Designing a nanobody against UPF0301 protein HK107_09735

The target is UPF0301 protein HK107_09735 from Parvularcula, or possibly one domain of it.

Target sequence: MAQRTHPSIDLRSGLTGKMLVALPHLADTPFERSVCLICSHDEEHAFGVIVNKPMKGVSVAEMVQEMQIEATGEAVERPVQFGGPVDLQRGAVVHTLDYREEDTVIVTPEIGLTATKDALELICGKSTPPEKWLLIMGHAGWDGGQLEDEIKRNDWLSLDATASLVFGQTSKTWDQAMATLGVSDLGQFDGNESPMIRPN

Starting nanobody: QVQLVESGGGLVQPGGRLRLSCAASGFTSPISAMQWYRQSPGTERELVAAIIYDIDKTDYGDSVKGRFTISRDNAKTTVYLEMNSLKPEDTATYYCSAFVDMQLYWGRGTQVTVSS

Co-folded model of the target and the binder:
């Protein structure tokens, strides 16, 4: 059965738990070659975080020090991820759901997002951290209809989020997402044409 | 040498207005976003306004929505903050920030004091 990644899919709701894969139209923006996890999406807003762009010059340990949190273990050298250009001082932890608290946003059955000090302390060694996690700073936001319009004009492709893509090696995430979609030639995304994904 | 230089701060009465400027220089990569943050003593730094250049989107902190406006020059090297209907609660050091090539840069800040 042919796999479709574009306008035959109803995009007006239900993009929570999808990933958006940046297409060449987004070159020279903060979103170039990004893969964005959509954490909530309703008629009025979409909220997402980029998962594959490490920030330069700041580690998790350095970021949380301003919040009076000491980092130990793997967090000391772990890079902070750029989640998007909005509110770059606001952090959140994207993580596996072996950890969960009341304020955790359930993004998929495997993936949660938590923006509490307790979650930051956890990943920094206060107790057993989630099996996999990212510290994300900043986010991407879309007003009602905006995300749908961006997809229609070939800014993004979408696919289901998986833990392997979200928590995988960031330098390979974009290529792996495109491979999962069956896309090998970016020339087919020039202009406003909708791409067709050939069946395997 | 990379620099962000804020100007336009000062003392103003409640209900007054100010215009802050931040000039960016020395960057070799295109600026992706510029932002204004503020901090009062004993508090955390908070977002005031942001402009994301390549998608032409603005965002504002809830406490300043409708009163403050962020804008930029056509060369994308200077960002402005128009502050209207100023309140004593707006008293803070205002910092300019630029996001360039996955790195965040900060200016030294400019003081705004709103006092009768």

All structures and binding outcomes here are predicted from models of the complex, not measured.

What does p.Met102Trp do in the binder's CDR3 loop, with each chain numbered sequentially? The parent, meaning the best design so far, is the starting nanobody, which cannot be placed reliably on the target, so Met102 has no assignable contacts. Predicted binding is weaker. The variant's placement is also uncertain, leaving the cost of the bulky ring unexplained.

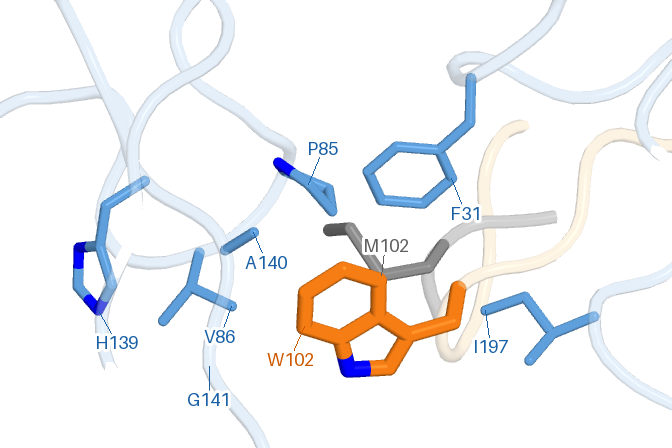
The p.Met102Trp swap, with the old binder laid onto the new pose, shows the old side chain in gray, the new in orange and target residues including Phe31, Pro85 and Ile197 in blue. The close-ups each come from a single predicted structure, whose polar contacts are dashed; a bond that most other predictions lack is treated as absent in the text.

How does p.Gln35Met fare, replacing a polar CDR1 residue whose contacts are unknown? It underperforms the parent in silico. Methionine keeps roughly the same length but lacks the amide's hydrogen-bonding groups; without a dependable pose, their importance remains a guess.

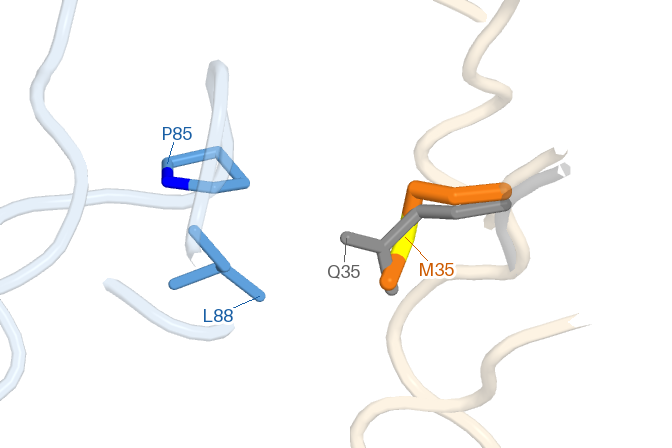
The p.Gln35Met swap is shown with target Pro85 and Leu88.

What follows from p.Leu104Tyr, at a CDR3 leucine with no established target partner? The result is a predicted loss. With the larger, more polar tyrosine, the nanobody still has no settled position, so no contact can be blamed.

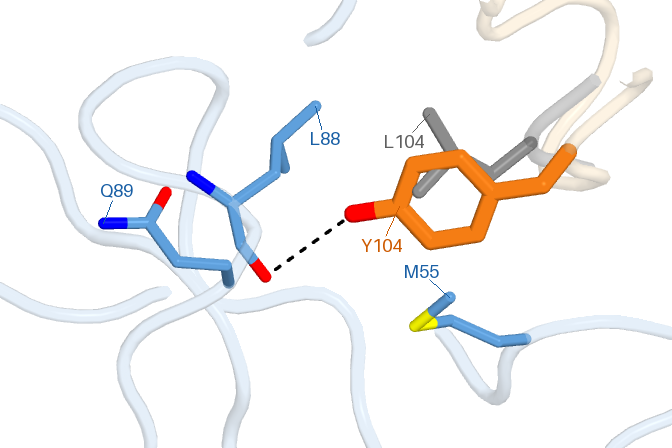
Target Met55, Leu88 and Gln89 are drawn with p.Leu104Tyr.

Does p.Met102Leu matter, trading that unplaced CDR3 methionine for a branched side chain? Predicted binding is essentially unchanged, and the parent stays. The pose remains unresolved, though leucine's similar size may explain why it is tolerated where tryptophan is not.

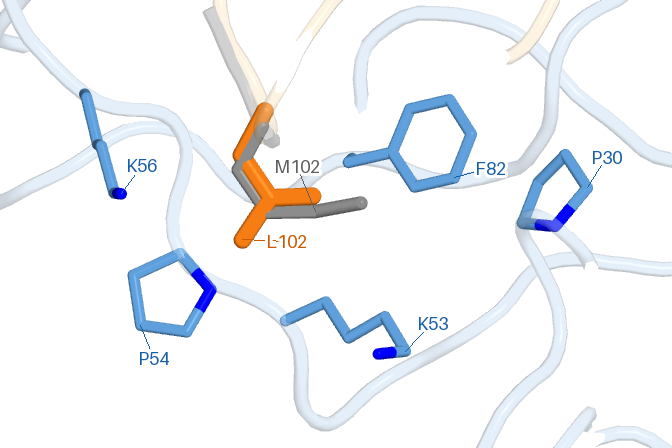
The p.Met102Leu swap appears with target Pro30, Lys53, Lys56 and Phe82.

What happens with p.Phe99Ile, which removes a CDR3 ring whose contacts are undefined? The variant is inferior by the score and has no trustworthy pose. Isoleucine may be a poor substitute for phenylalanine's flat shape.

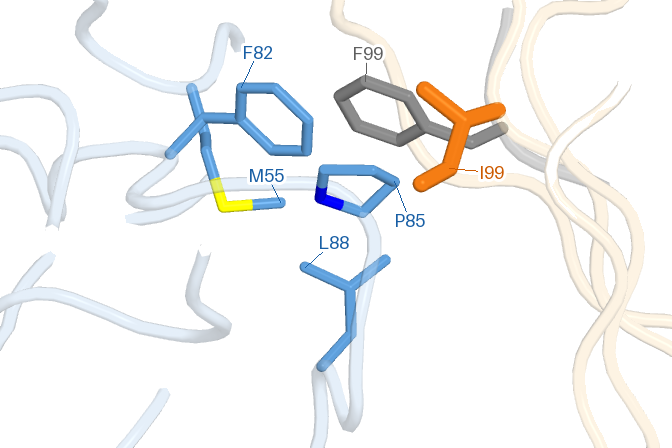
Target Met55, Phe82, Pro85 and Leu88 accompany p.Phe99Ile.

How does p.Asp54Phe affect the design, replacing a CDR2 aspartate with no known target partner? Predicted binding is far stronger, and this variant becomes the parent. The complex now has a well-defined pose, with binder Phe54 resting against target Pro30, Phe31 and Pro85. These nonpolar rings probably suit an aromatic neighbor much better than a carboxylate, which is costly to take out of water.

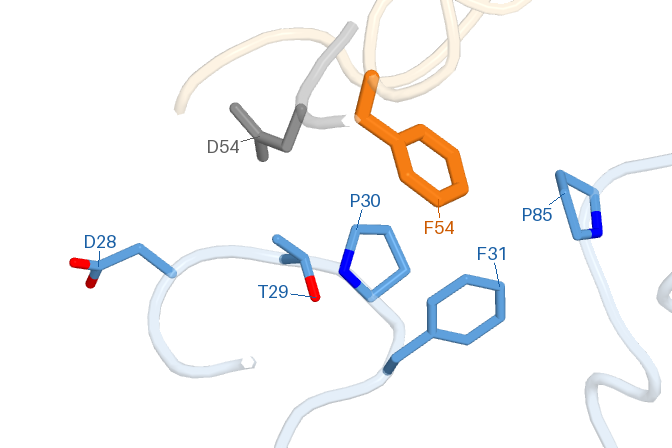
The p.Asp54Phe swap is shown with target residues including Pro30, Phe31 and Pro85.

What does p.Phe99Trp do, given that Phe99 in this parent touches target Phe82 and Leu88? It brings a large predicted loss. The nanobody can no longer be placed reliably, suggesting that the larger double ring does not fit a site matched to phenylalanine.

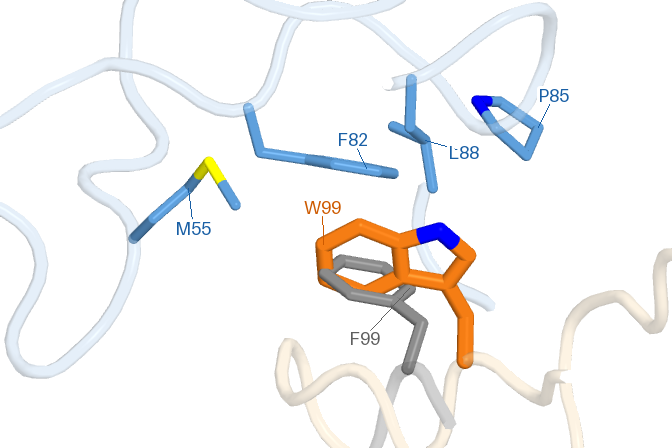
Target Met55, Phe82, Pro85 and Leu88 are drawn with p.Phe99Trp.

How does p.Leu104Tyr fare on this parent, where Leu104 lies against target Leu88? The modelled interface deteriorates sharply, and the pose becomes uncertain. Tyrosine loses on both parents, so the position may prefer a compact aliphatic side chain to a hydroxyl-bearing ring.

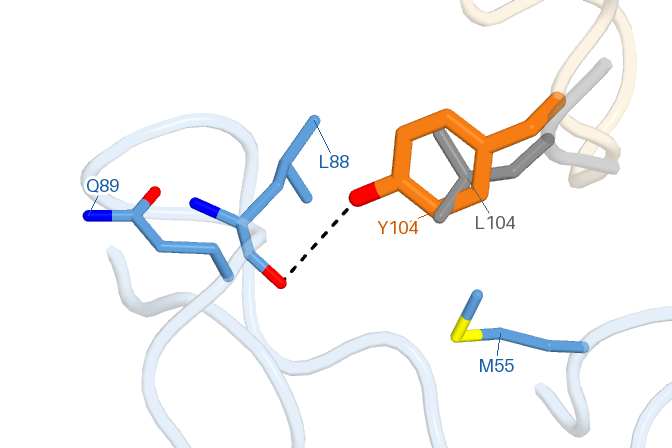
The p.Leu104Tyr swap appears with target Met55, Leu88 and Gln89.

What comes of p.Phe99Tyr, adding a hydroxyl to the binder ring that meets target Phe82 and Leu88? Predicted binding is far weaker, with no dependable arrangement of the two proteins. The hydroxyl may lack either room or a hydrogen-bond partner among these hydrophobic residues.

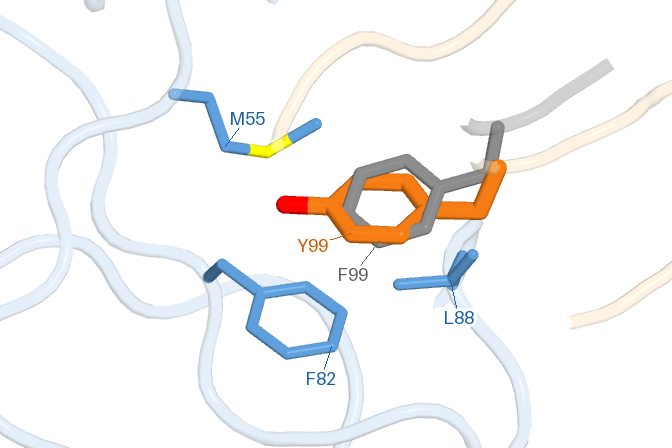
Target Met55, Phe82 and Leu88 accompany p.Phe99Tyr.

What is the effect of p.Gln103Leu, at a CDR3 glutamine that leans on target Lys56? The variant is greatly inferior by the score, and its contacts cannot be assigned. A purely nonpolar side chain may be poorly suited to a position beside a charged lysine.

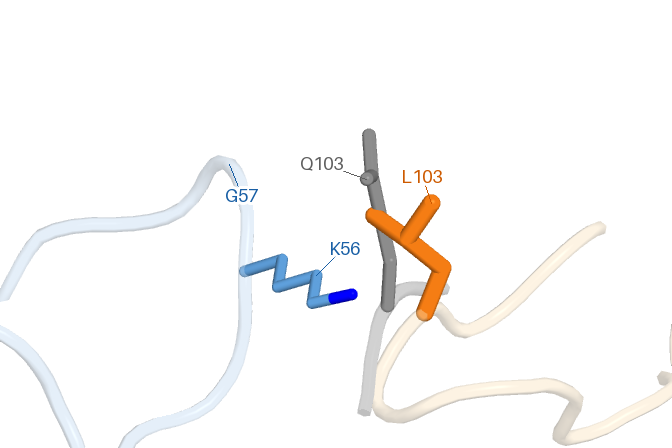
The p.Gln103Leu swap is shown with target Lys56 and Gly57.

What does p.Gln103Arg do to that same contact with target Lys56? It yields a predicted gain and is carried forward. Binder Arg103 still lies against Lys56, so no new partner explains the result. Both are positive, which excludes a salt bridge between them. Perhaps arginine, like glutamine but unlike leucine, offers a stem for packing and a polar tip for water, with the benefit of longer reach.

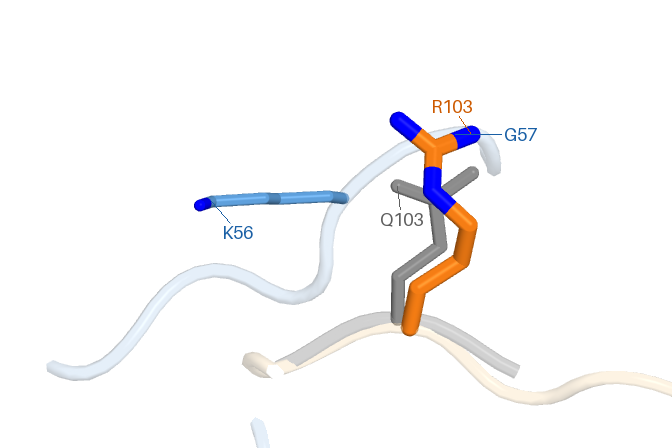
Target Lys56 and Gly57 are drawn with p.Gln103Arg.

How does p.Lys57Arg fare in CDR2, where the lysine has no consistent contact with the target? It is about level with the parent in silico and is not kept. Binder Arg57 forms a hydrogen bond to the backbone of target Gly141, but that bond may do little more than replace one to water.

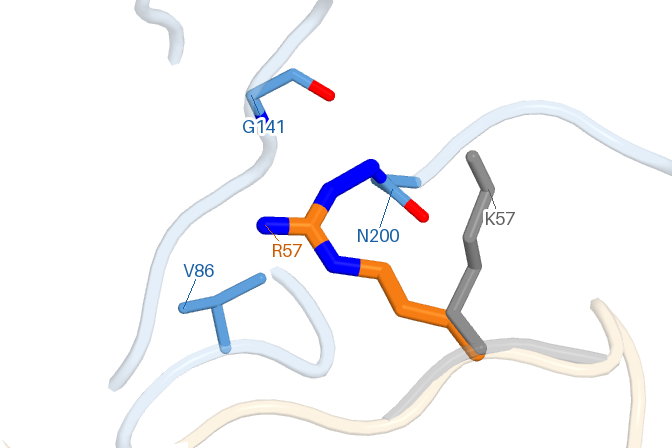
The p.Lys57Arg swap appears with target Val86, Gly141 and Asn200.

What follows from p.Ser32Asp, at a CDR1 serine touching target Pro30? The modelled interface improves, and the variant becomes the parent. Binder Asp32 retains the Pro30 contact, while binder Leu104 gains one with target Met55. The benefit may therefore be indirect, arising from a small shift in how the loops sit, since the aspartate shows no salt bridge to the target.

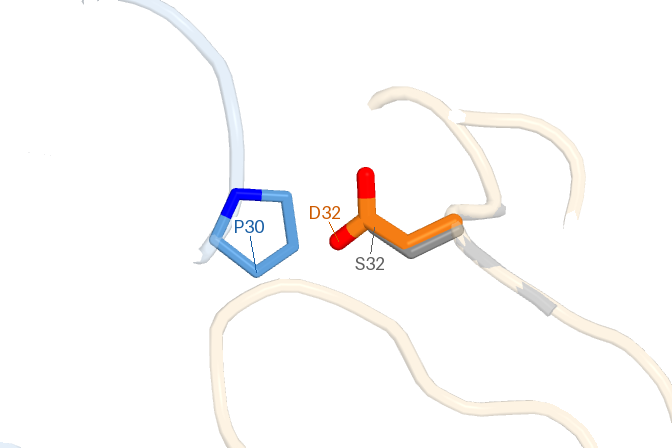
Target Pro30 is drawn with p.Ser32Asp.

Does p.Ile55Leu matter, moving the branch of a CDR2 side chain that meets target Ile197? Predicted binding holds about steady, and the parent keeps isoleucine. Binder Leu55 touches target Pro199 instead, apparently exchanging one nonpolar contact for another of similar value.

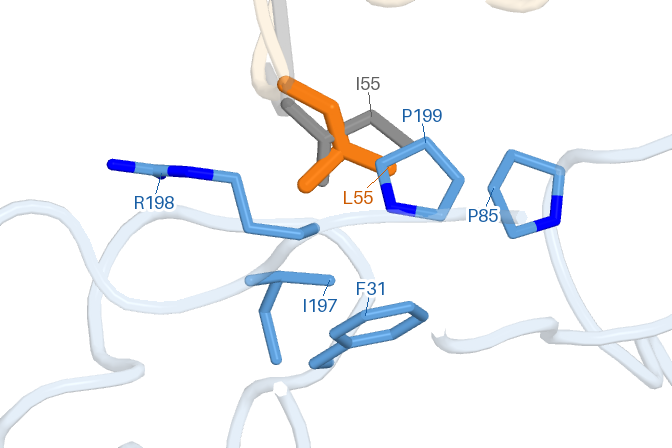
The p.Ile55Leu swap is shown with target residues including Ile197, Arg198 and Pro199.

What happens with p.Phe99Pro, now that Phe99 contacts target Pro30, Phe82 and Leu88? The variant underperforms by a wide margin in silico, and its placement is unreliable. Proline removes the aromatic surface and constrains the backbone, either of which could disturb CDR3.

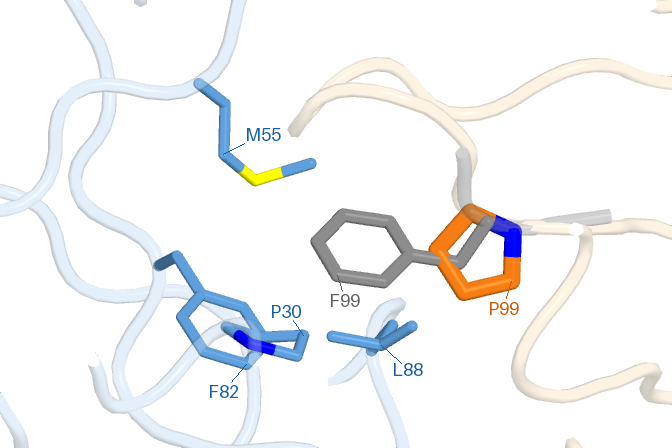
The p.Phe99Pro variant is laid onto the parent's pose, with target Pro30, Met55, Phe82 and Leu88.

What does p.Ile52Ser do in CDR2, where isoleucine sits against target Pro85? Predicted binding is weaker, so the parent stands. Binder Ser52 only grazes Pro85, suggesting that the small polar side chain gives up useful hydrophobic packing.

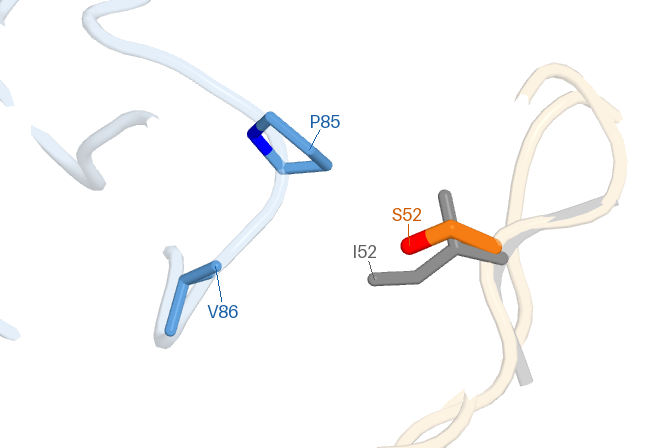
Target Pro85 and Val86 accompany p.Ile52Ser.

The best design overall is p.Ser32Asp/p.Asp54Phe/p.Gln103Arg, with a confidently modelled interface and far stronger predicted binding than the starting nanobody.

Final sequence: QVQLVESGGGLVQPGGRLRLSCAASGFTSPIDAMQWYRQSPGTERELVAAIIYFIDKTDYGDSVKGRFTISRDNAKTTVYLEMNSLKPEDTATYYCSAFVDMRLYWGRGTQVTVSS

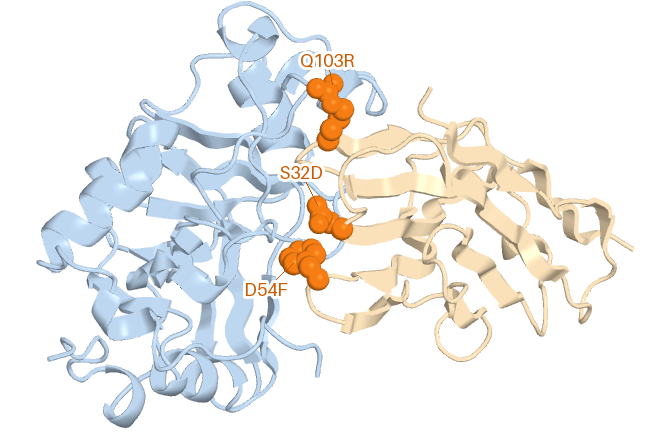
The whole final complex shows the target in pale blue and the binder in pale orange, with side chains that differ from the start as orange spheres.

Against this target, the predictions favor closely fitted hydrophobic side chains on CDR2 and CDR3. Binder Phe54, the source of the largest predicted gain, covers target Pro30, Phe31 and Pro85, with binder Ile52 also on Pro85. Binder Phe99 meets target Pro30, Phe82 and Leu88 and is preferred to every replacement tried, while binder Leu104 spans target Met55 and Leu88. Alongside these, the predictions favor aspartate at binder position 32 and a long, polar-tipped arginine at 103.

Other contacts appear in the final model, though their value is not isolated. Binder Asp101 forms a salt bridge with target Lys56, and binder Met102 makes a backbone-to-backbone hydrogen bond with that lysine while also touching target Pro30, Lys53 and Phe82. From the framework, Tyr37 hydrogen-bonds to target Asp87 and the backbone of Leu88 and Gln89, and binder Glu44, Leu47 and Trp106 meet target Met67, Asp87 and Gln89, respectively.

The predictions argue against enlarging or removing the ring at binder position 99, and against tyrosine at 104, leucine at 103 and serine at 52. Tryptophan at 102 and methionine at 35 are also disfavored, though tested only on the unplaced starting design. Conservative swaps at 55 and 57 change contacts with little effect on predicted binding, so a new contact alone is no reason to keep a swap.